# A nanobody against a bacterial histidine kinase: mutations at the interface

The nanobody covered a mostly helical face of its target, a bacterial histidine kinase or possibly one domain of it. The surface ran from an acidic strand and loop near the N-terminus onto two helices, where hydrophobic side chains lay among charged ones. All structures and effects on binding described here were computed, and none was measured.

Target sequence: MIVEFDRDLQDVLPRYLRGRQEDLGYLQLALTRKDFPSIEKISKRVADTAQKIGMTNLADIAKELVEHSMEHRQEECEAQVVKMRDFLTTVRPKFV

Starting nanobody: QVQLVESGGGLVQAGGSLRLSCAASGITDSIKAMGWYRQAPGKERELVAGILTVDDLPYYADSVKGRFTISRDNAKNTVYLQMNSLKPEDTAVYYCAARENLIVRPDYWGQGTQVTVSS

Structure prediction before any mutation:
């Protein structure tokens, strides 16, 4: 997926994405522990930051994860975390 | 309405340091980044440094990496630029800027503060 950014931001986006990879690792651990409060907290952070940086697809994935975590829907949370991983491995920023 | 006021400019010898401040008022949740641009006579305005309001992630132009440090005081809505090892090439008007969009140029600009580095 290609997402466009101002060329002035080319140094910061890789670091933003690295932070989301760390969040993914924490989400995967929380899933194995069925720690829904942690899933909710982390997924809210991902949704908020993704919305602010303009990665609306990531924000939407994370918002659904928030909803599923509040309802303790383990399988649905697992599916959303897979979607999050797939997004983070395929996203390609384009600097304009 | 967003207002940005720069301070801390002045005259300094090469190798010296200055610290710029940008006091922001009227800031809303819509602001995605704040930072500093500069414009030397006869040149286009260019990025110096910025900071994403998400995660406070700083970014820098290549020409200032290792010499300048941007930071932010969220409680005071103030952005700082610590400029070390200054060179005559750093002479410019420095502008504080804020943006609501990360795809296009910044939306809000201060009036600028002059930095002059003598050899």
């Amino acid at each position: 997926m290609i997402v466009e950014f101002d060329r002035d931001l080319q140094d910061v986006l890789p670091r933003y994405l690295r932070g989301r990879q760390e969040d993914l690792g924490y989400l995967q651990l929380a899933l194995t522990r069925k720690d829904f409060p942690s899933i909710e907290k982390i997924s809210k952070r991902v949704a908020d930051t993704a919305q602010k940086i303009g990665m609306t697809n990531l924000a939407d994935i994370a918002k659904e994860l928030v909803e599923h975590s509040m309802e303790h829907r383990q399988e649905e949370c697992e599916a959303q975390v897979v979607k999050m991983r797939d997004f983070l491995t395929t996203v390609r920023p384009k600097f304009v | 309405q967003v207002q940005l006021v720069e301070s801390g400019g002045g005259l300094v010898q090469a190798g010296g340091s200055l610290r710029l401040s940008c006091a922001a008022s009227g800031i809303t949740d819509s602001i995605k980044a704040m930072g500093w641009y500069r414009q030397a006579p006869g040149k286009e305005r260019e990025l110096v440094a910025g900071i994403l309001t998400v995660d406070d992630l700083p970014y820098y132009a290549d020409s200032v990496k290792g010499r300048f440090t941007i930071s932010r005081d969220n409680a005071k809505n103030t952005v700082y630029l610590q400029m070390n090892s200054l060179k005559p090439e750093d002479t410019a008007v420095y502008y504080c800027a804020a943006r609501e969009n990360l795809i296009v140029r910044p939306d809000y600009w201060g009036q600028g503060t002059q930095v002059t580095v003598s050899s």

Residues are numbered sequentially along each chain, without an antibody numbering scheme. Each design was made from the running best and compared with it.

## 1. Val104Arg

The Val104Arg change was predicted to help binding. In the binder's CDR3, valine and arginine both only grazed target Asp6, but binder Arg99 gained a salt bridge with target Asp8. Extra positive charge may have suited this acidic stretch even without close contact. This design became the running best.

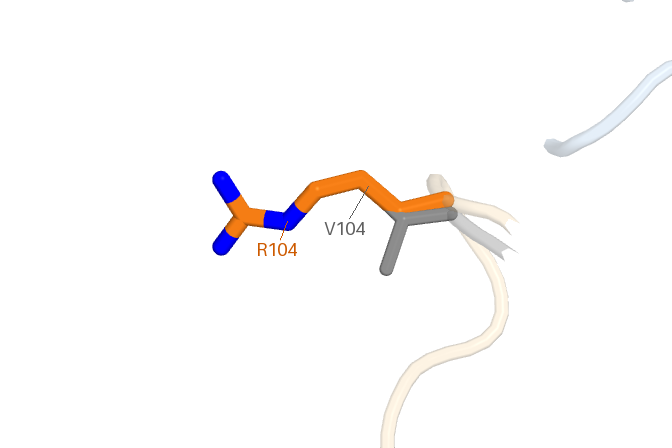
Val104Arg, with the old side chain in gray and the new in orange; target residues, blue in these close-ups, are too distant to appear here. The close-ups each come from a single predicted structure, whose polar contacts are dashed; only those that persist from model to model count as bonds in the text.

## 2. Leu57Trp

With Leu57Trp applied, predicted binding fell steeply. The CDR2 leucine had rested against target Val12 and Tyr16, whereas tryptophan lay against Arg15 and Tyr16. Binder Ile103 gained contact with target Glu4, but binder Val54 lost Tyr16 and the Arg99 bridge to target Asp8 disappeared. The large ring probably could not fit the leucine's place. Leu57 stayed.

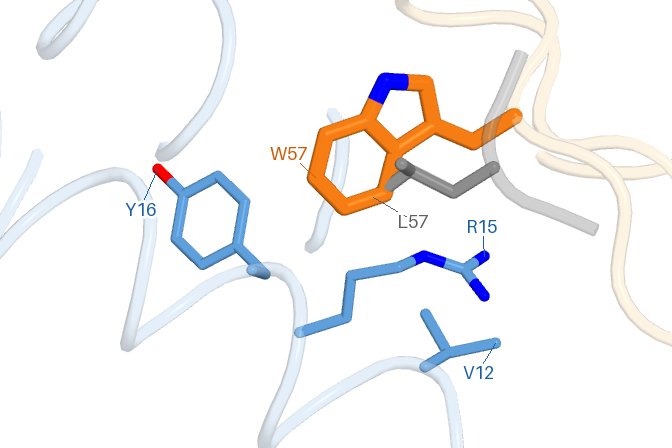
Leu57Trp with target Val12, Arg15 and Tyr16.

## 3. Lys32Leu

The Lys32Leu variant's modelled grip on the target was tighter than before. Both side chains at this CDR1 position leaned against target Lys52, so leucine plausibly kept the nonpolar contact while removing repulsion between like charges. The improvement came even though binder Arg99 lost its bridge to target Asp8. Leu32 joined Arg104 in the running best.

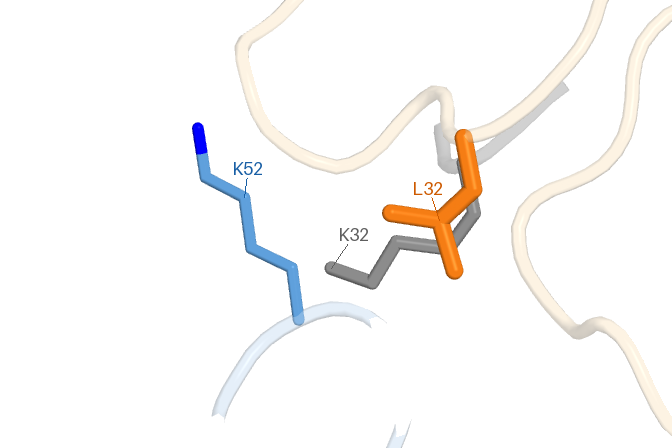
Lys32Leu with target Lys52.

## 4. Val54Ile/Arg99Lys/Ile103Arg

The Val54Ile/Arg99Lys/Ile103Arg variant was expected to bind more weakly than the running best. In CDR2, Val54 had nestled among target Tyr16, Thr49, Lys52 and Ile53, of which isoleucine kept only Thr49. In CDR3, Lys99 preserved the salt bridge to target Asp6 but no longer reached Leu9.

Arg103 hydrogen-bonded to the backbone of target Glu4, which isoleucine had only skimmed, and binder Arg105 bridged to target Asp8. Lost hydrophobic contact may have outweighed these polar gains, though no single mutation could be blamed. None was kept.

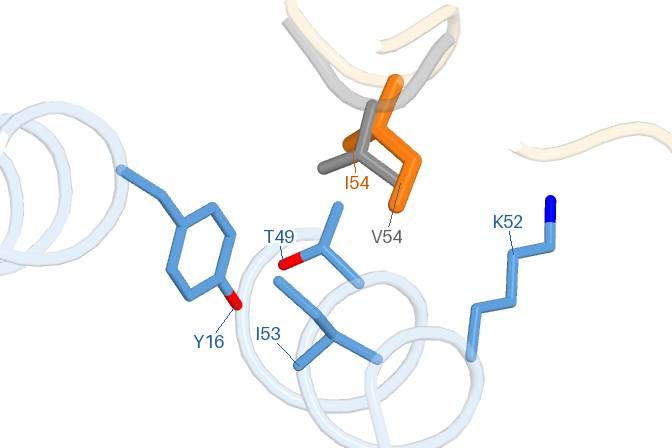
Val54Ile with target Tyr16, Thr49, Lys52 and Ile53.

## 5. Asp29Tyr/Tyr59Glu/Leu102Ile

The Asp29Tyr/Tyr59Glu/Leu102Ile change was predicted to hurt binding badly. The complex could not be modelled reliably, so the new contacts were unknown. Binder Asp29 in CDR1 had been marginal, just brushing target Lys52. Tyr59 in CDR2 had covered target Leu9 and Val12, while Leu102 in CDR3 had sat against target Phe5, Leu9 and Ile53, with a backbone-to-backbone hydrogen bond to Asp6.

Placing a charge on a hydrophobic patch and reshaping a closely fitted leucine were both plausible causes. The design was discarded.

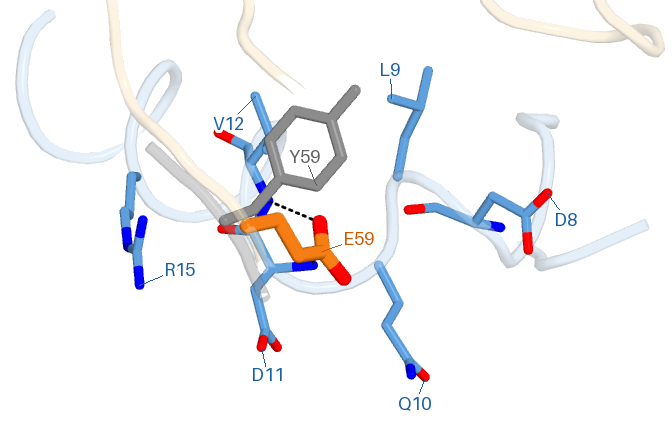
Tyr59Glu with target Asp8, Leu9, Gln10, Asp11, Val12 and Arg15.

## 6. Val54Ile

When Val54Ile was applied alone, computed binding went down. Isoleucine touched the same target residues as valine (Tyr16, Thr49, Lys52 and Ile53), and binder Arg105 gained a salt bridge to target Asp8, so the contacts did not explain the decline. The site may have had little room for an extra carbon. Val54 was retained.

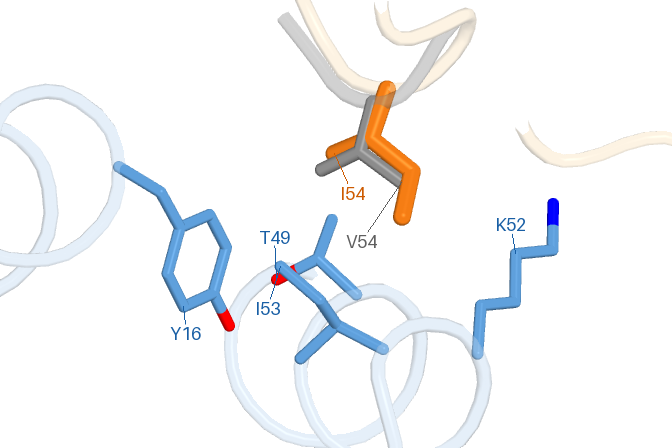
Val54Ile with target Tyr16, Thr49, Lys52 and Ile53.

## 7. Arg105Ser

The Arg105Ser variant's predicted hold on the target was about as tight as before. Arginine and serine at this CDR3 position each made only glancing contact with target Asp6, and binder Arg99 regained its bridge to target Asp8. The long, charged side chain appeared to contribute little. The running best was unchanged.

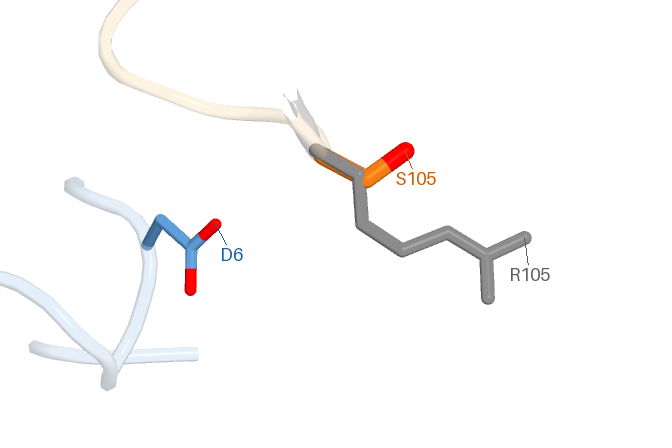
Arg105Ser with target Asp6.

## 8. Val54Ile/Leu57Tyr/Ile103Arg

The Val54Ile/Leu57Tyr/Ile103Arg variant was modelled as binding far more weakly than the running best. Binder Ile54 again kept only target Thr49. Binder Leu57 had spanned target Val12, Arg15 and Tyr16, but tyrosine reached only Arg15. Binder Asp55 also lost its salt bridge to target Arg20, and binder Pro58 its backbone hydrogen bond to Arg15.

Together these losses suggested that CDR2 had been pushed out of place, which a new salt bridge from binder Arg103 to target Glu4 did not offset. The mutations were dropped.

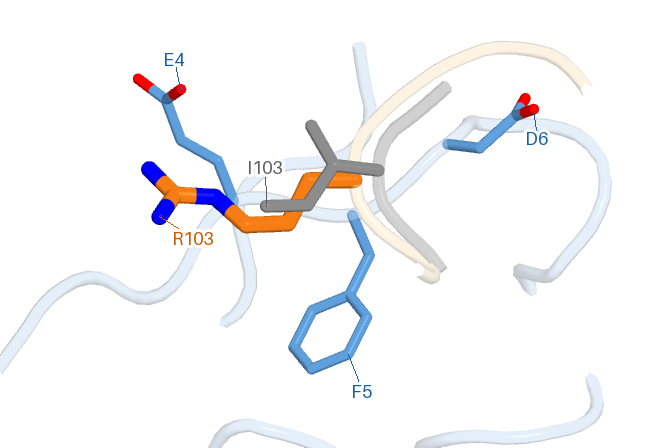
Ile103Arg with target Glu4, Phe5 and Asp6.

## 9. Leu102Phe

The Leu102Phe change was computed to harm binding severely. Phenylalanine kept the leucine's contacts with target Phe5, Leu9 and Ile53 and the backbone hydrogen bond with Asp6, and it also reached Leu13. Nothing in these contacts accounted for the drop. One possibility was that the rigid ring crowded a pocket better shaped for leucine. Leu102 stayed.

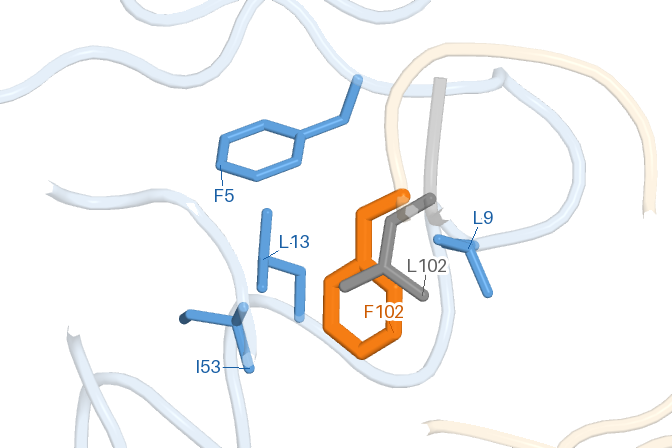
Leu102Phe with target Phe5, Leu9, Leu13 and Ile53.

## 10. Thr53Ser/Asp55Glu/Ile103Lys

Applying Thr53Ser/Asp55Glu/Ile103Lys raised predicted binding. Binder position 53 in CDR2 had no stable target contact as either residue, and Glu55 maintained the salt bridge to target Arg20. Like the isoleucine, Lys103 lay loosely beside target Glu4, Phe5 and Asp6, and it also brushed Val96.

The longer acid might have reached Arg20 more comfortably, or the lysine might have complemented the acidic strand, but the contacts hardly changed and credit could not be assigned. All three mutations entered the running best.

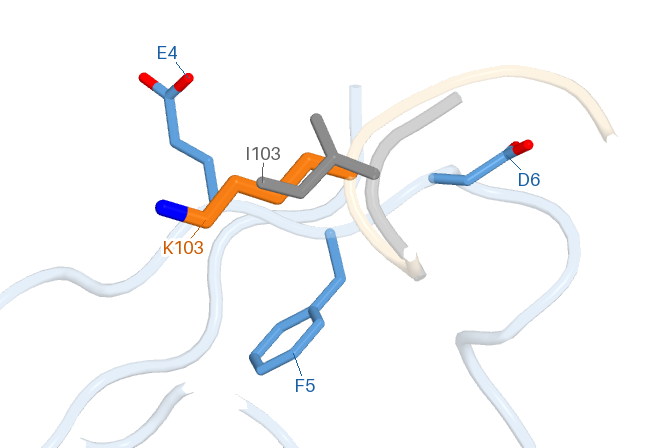
Ile103Lys with target Glu4, Phe5 and Asp6.

## 11. Arg105Ser

On the updated background, the Arg105Ser variant's modelled grip was essentially no tighter or looser than before. Either side chain remained at the fringe of target Asp6, and no contacts changed elsewhere. As in design 7, the arginine seemed dispensable, but replacing it offered no advantage and it was left in place.

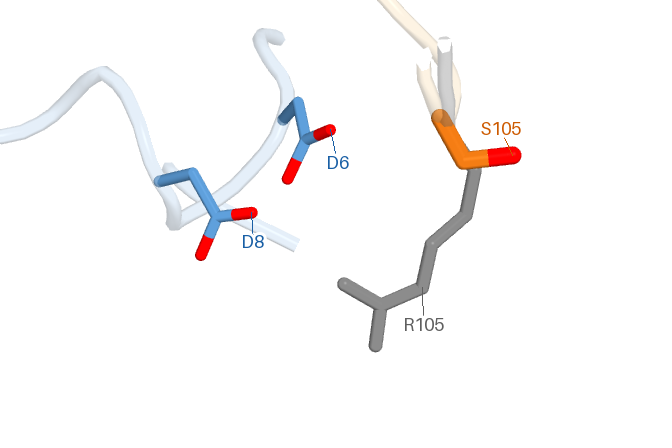
Arg105Ser with target Asp6 and Asp8.

## 12. Tyr59Lys

The Tyr59Lys variant was expected to show much weaker binding than the running best. Lysine gave up the tyrosine's contacts with target Leu9 and Val12 for a salt bridge with Asp11, and binder Val54 lost target Tyr16 and Ile53.

Other changes looked favorable: binder Arg99 bridged to target Asp8, binder Lys103 met target Glu4, and binder Asp62 no longer sat near the like charge of Asp11. Covering the hydrophobic patch apparently mattered more, consistent with the result for the design containing Glu59. Tyr59 was kept.

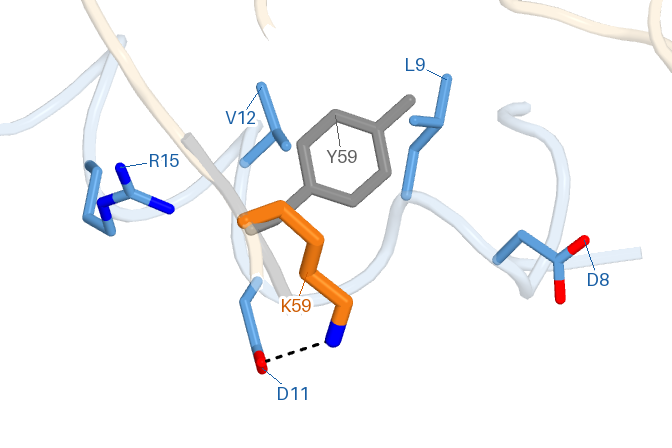
Tyr59Lys with target Asp8, Leu9, Asp11, Val12 and Arg15.

## 13. Arg105Lys

The Arg105Lys change was predicted to be roughly neutral for binding. Where arginine had only skimmed target Asp6, lysine lay against it and formed salt bridges with both Asp6 and Asp8. Such pairs at the rim of an interface compete with water, which may explain why they added so little. The mutation was not adopted.

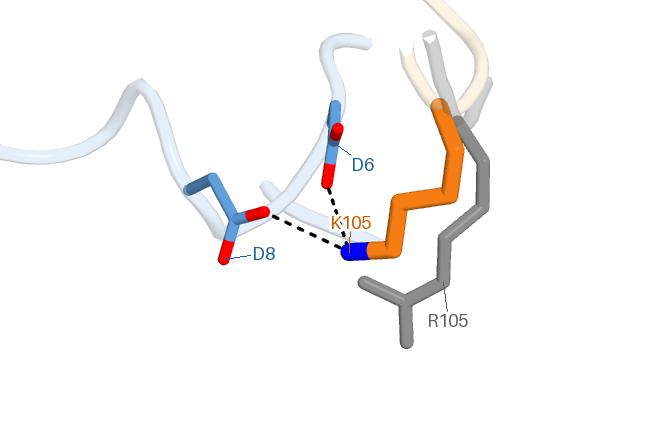
Arg105Lys with target Asp6 and Asp8.

## 14. Leu52Trp/Leu57Met/Arg104His

With Leu52Trp/Leu57Met/Arg104His in the binder, computed binding dropped sharply. In CDR2, Leu52 had touched only target Val12, while tryptophan extended to Leu13, Tyr16 and Ile53 as well. Met57 kept target Val12 and Tyr16 and added Arg15. His104 stayed as remote from target Asp6 as the arginine had been.

Meanwhile, binder Val54 lost target Ile53 and binder Arg99 lost target Leu9. Added bulk may have unsettled the fit, and losing the charge at 104 may have contributed, but the effects could not be separated. The running best stood.

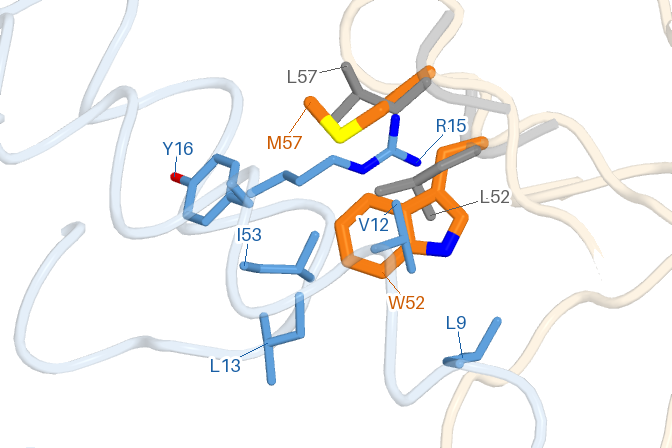
Leu52Trp and Leu57Met with target Leu9, Val12, Leu13, Arg15, Tyr16 and Ile53.

## 15. Arg99His

The Arg99His variant's predicted grip was about the same as before. Histidine stayed against target Asp6, exchanging the salt bridge for a hydrogen bond, and lost Leu9. Binder Arg105 took up a bridge to Asp6, although it also approached the like charge of target Arg7, and binder Lys103 hydrogen-bonded to the backbone of target Gly54. These neighbors may have compensated. Arg99 remained.

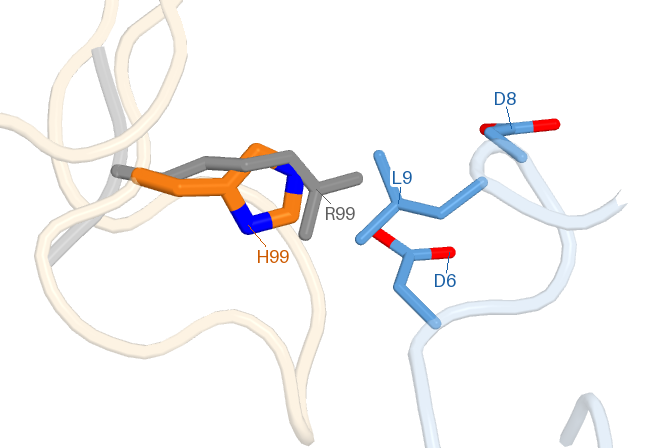
Arg99His with target Asp6, Asp8 and Leu9.

## 16. Glu55Tyr/Leu102Phe/Arg105Leu

The Glu55Tyr/Leu102Phe/Arg105Leu variant was predicted to bind far more weakly than the running best. Binder Tyr55 replaced the salt bridge to target Arg20 with a hydrogen bond and lay against Tyr16, Arg20, Arg45 and Thr49. Phe102 preserved the leucine's contacts, and Leu105, like arginine, scarcely met target Asp6.

Leu102Phe alone had caused a large predicted loss in design 9 and could have sufficed here, leaving the effect of Tyr55 unresolved. None of these mutations was carried forward.

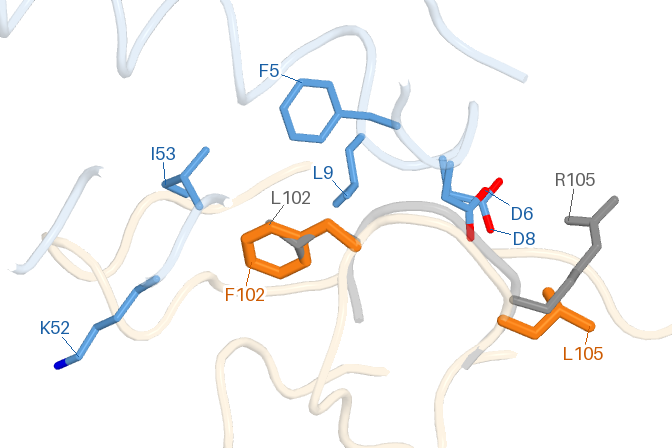
Leu102Phe and Arg105Leu with target Phe5, Asp6, Asp8, Leu9, Lys52 and Ile53.

## The best design

Design 10 was the best overall, carrying Lys32Leu/Thr53Ser/Asp55Glu/Ile103Lys/Val104Arg. Its interface was modelled with confidence, and its predicted binding was far better than that of the starting nanobody.

Final nanobody: QVQLVESGGGLVQAGGSLRLSCAASGITDSILAMGWYRQAPGKERELVAGILSVEDLPYYADSVKGRFTISRDNAKNTVYLQMNSLKPEDTAVYYCAARENLKRRPDYWGQGTQVTVSS

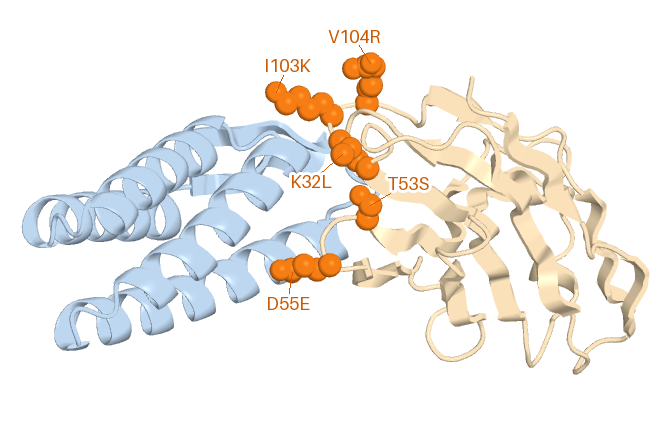
The final complex, with the target in pale blue, the binder in pale orange and side chains that differ from the start as orange spheres.

## What the target wants from a binder

The predictions favored closely fitted hydrophobic side chains over target Phe5, Leu9, Val12, Tyr16 and Ile53. The binder supplied these through compact aliphatic residues at Leu52, Val54, Leu57 and Leu102, together with the ring of Tyr59. The evidence for Leu52 was weakest, since it was changed only in combination.

Around that core, the predictions favored leucine over lysine at binder position 32, facing target Lys52, and arginine over valine at 104, near the acidic strand. The best design also had an acid at 55 opposite target Arg20 and a lysine at 103. Position 99 accepted arginine or histidine against target Asp6, and 105 accepted arginine, lysine or serine. The binder's framework contributed Tyr37 and Leu47 against target Asp8 and Lys65 against Asp11, though these were never varied.

The predictions argued against extra bulk at binder positions 54, 57 and 102, and against a charge in place of Tyr59. New salt bridges at the rim did not make up for a disturbed hydrophobic fit.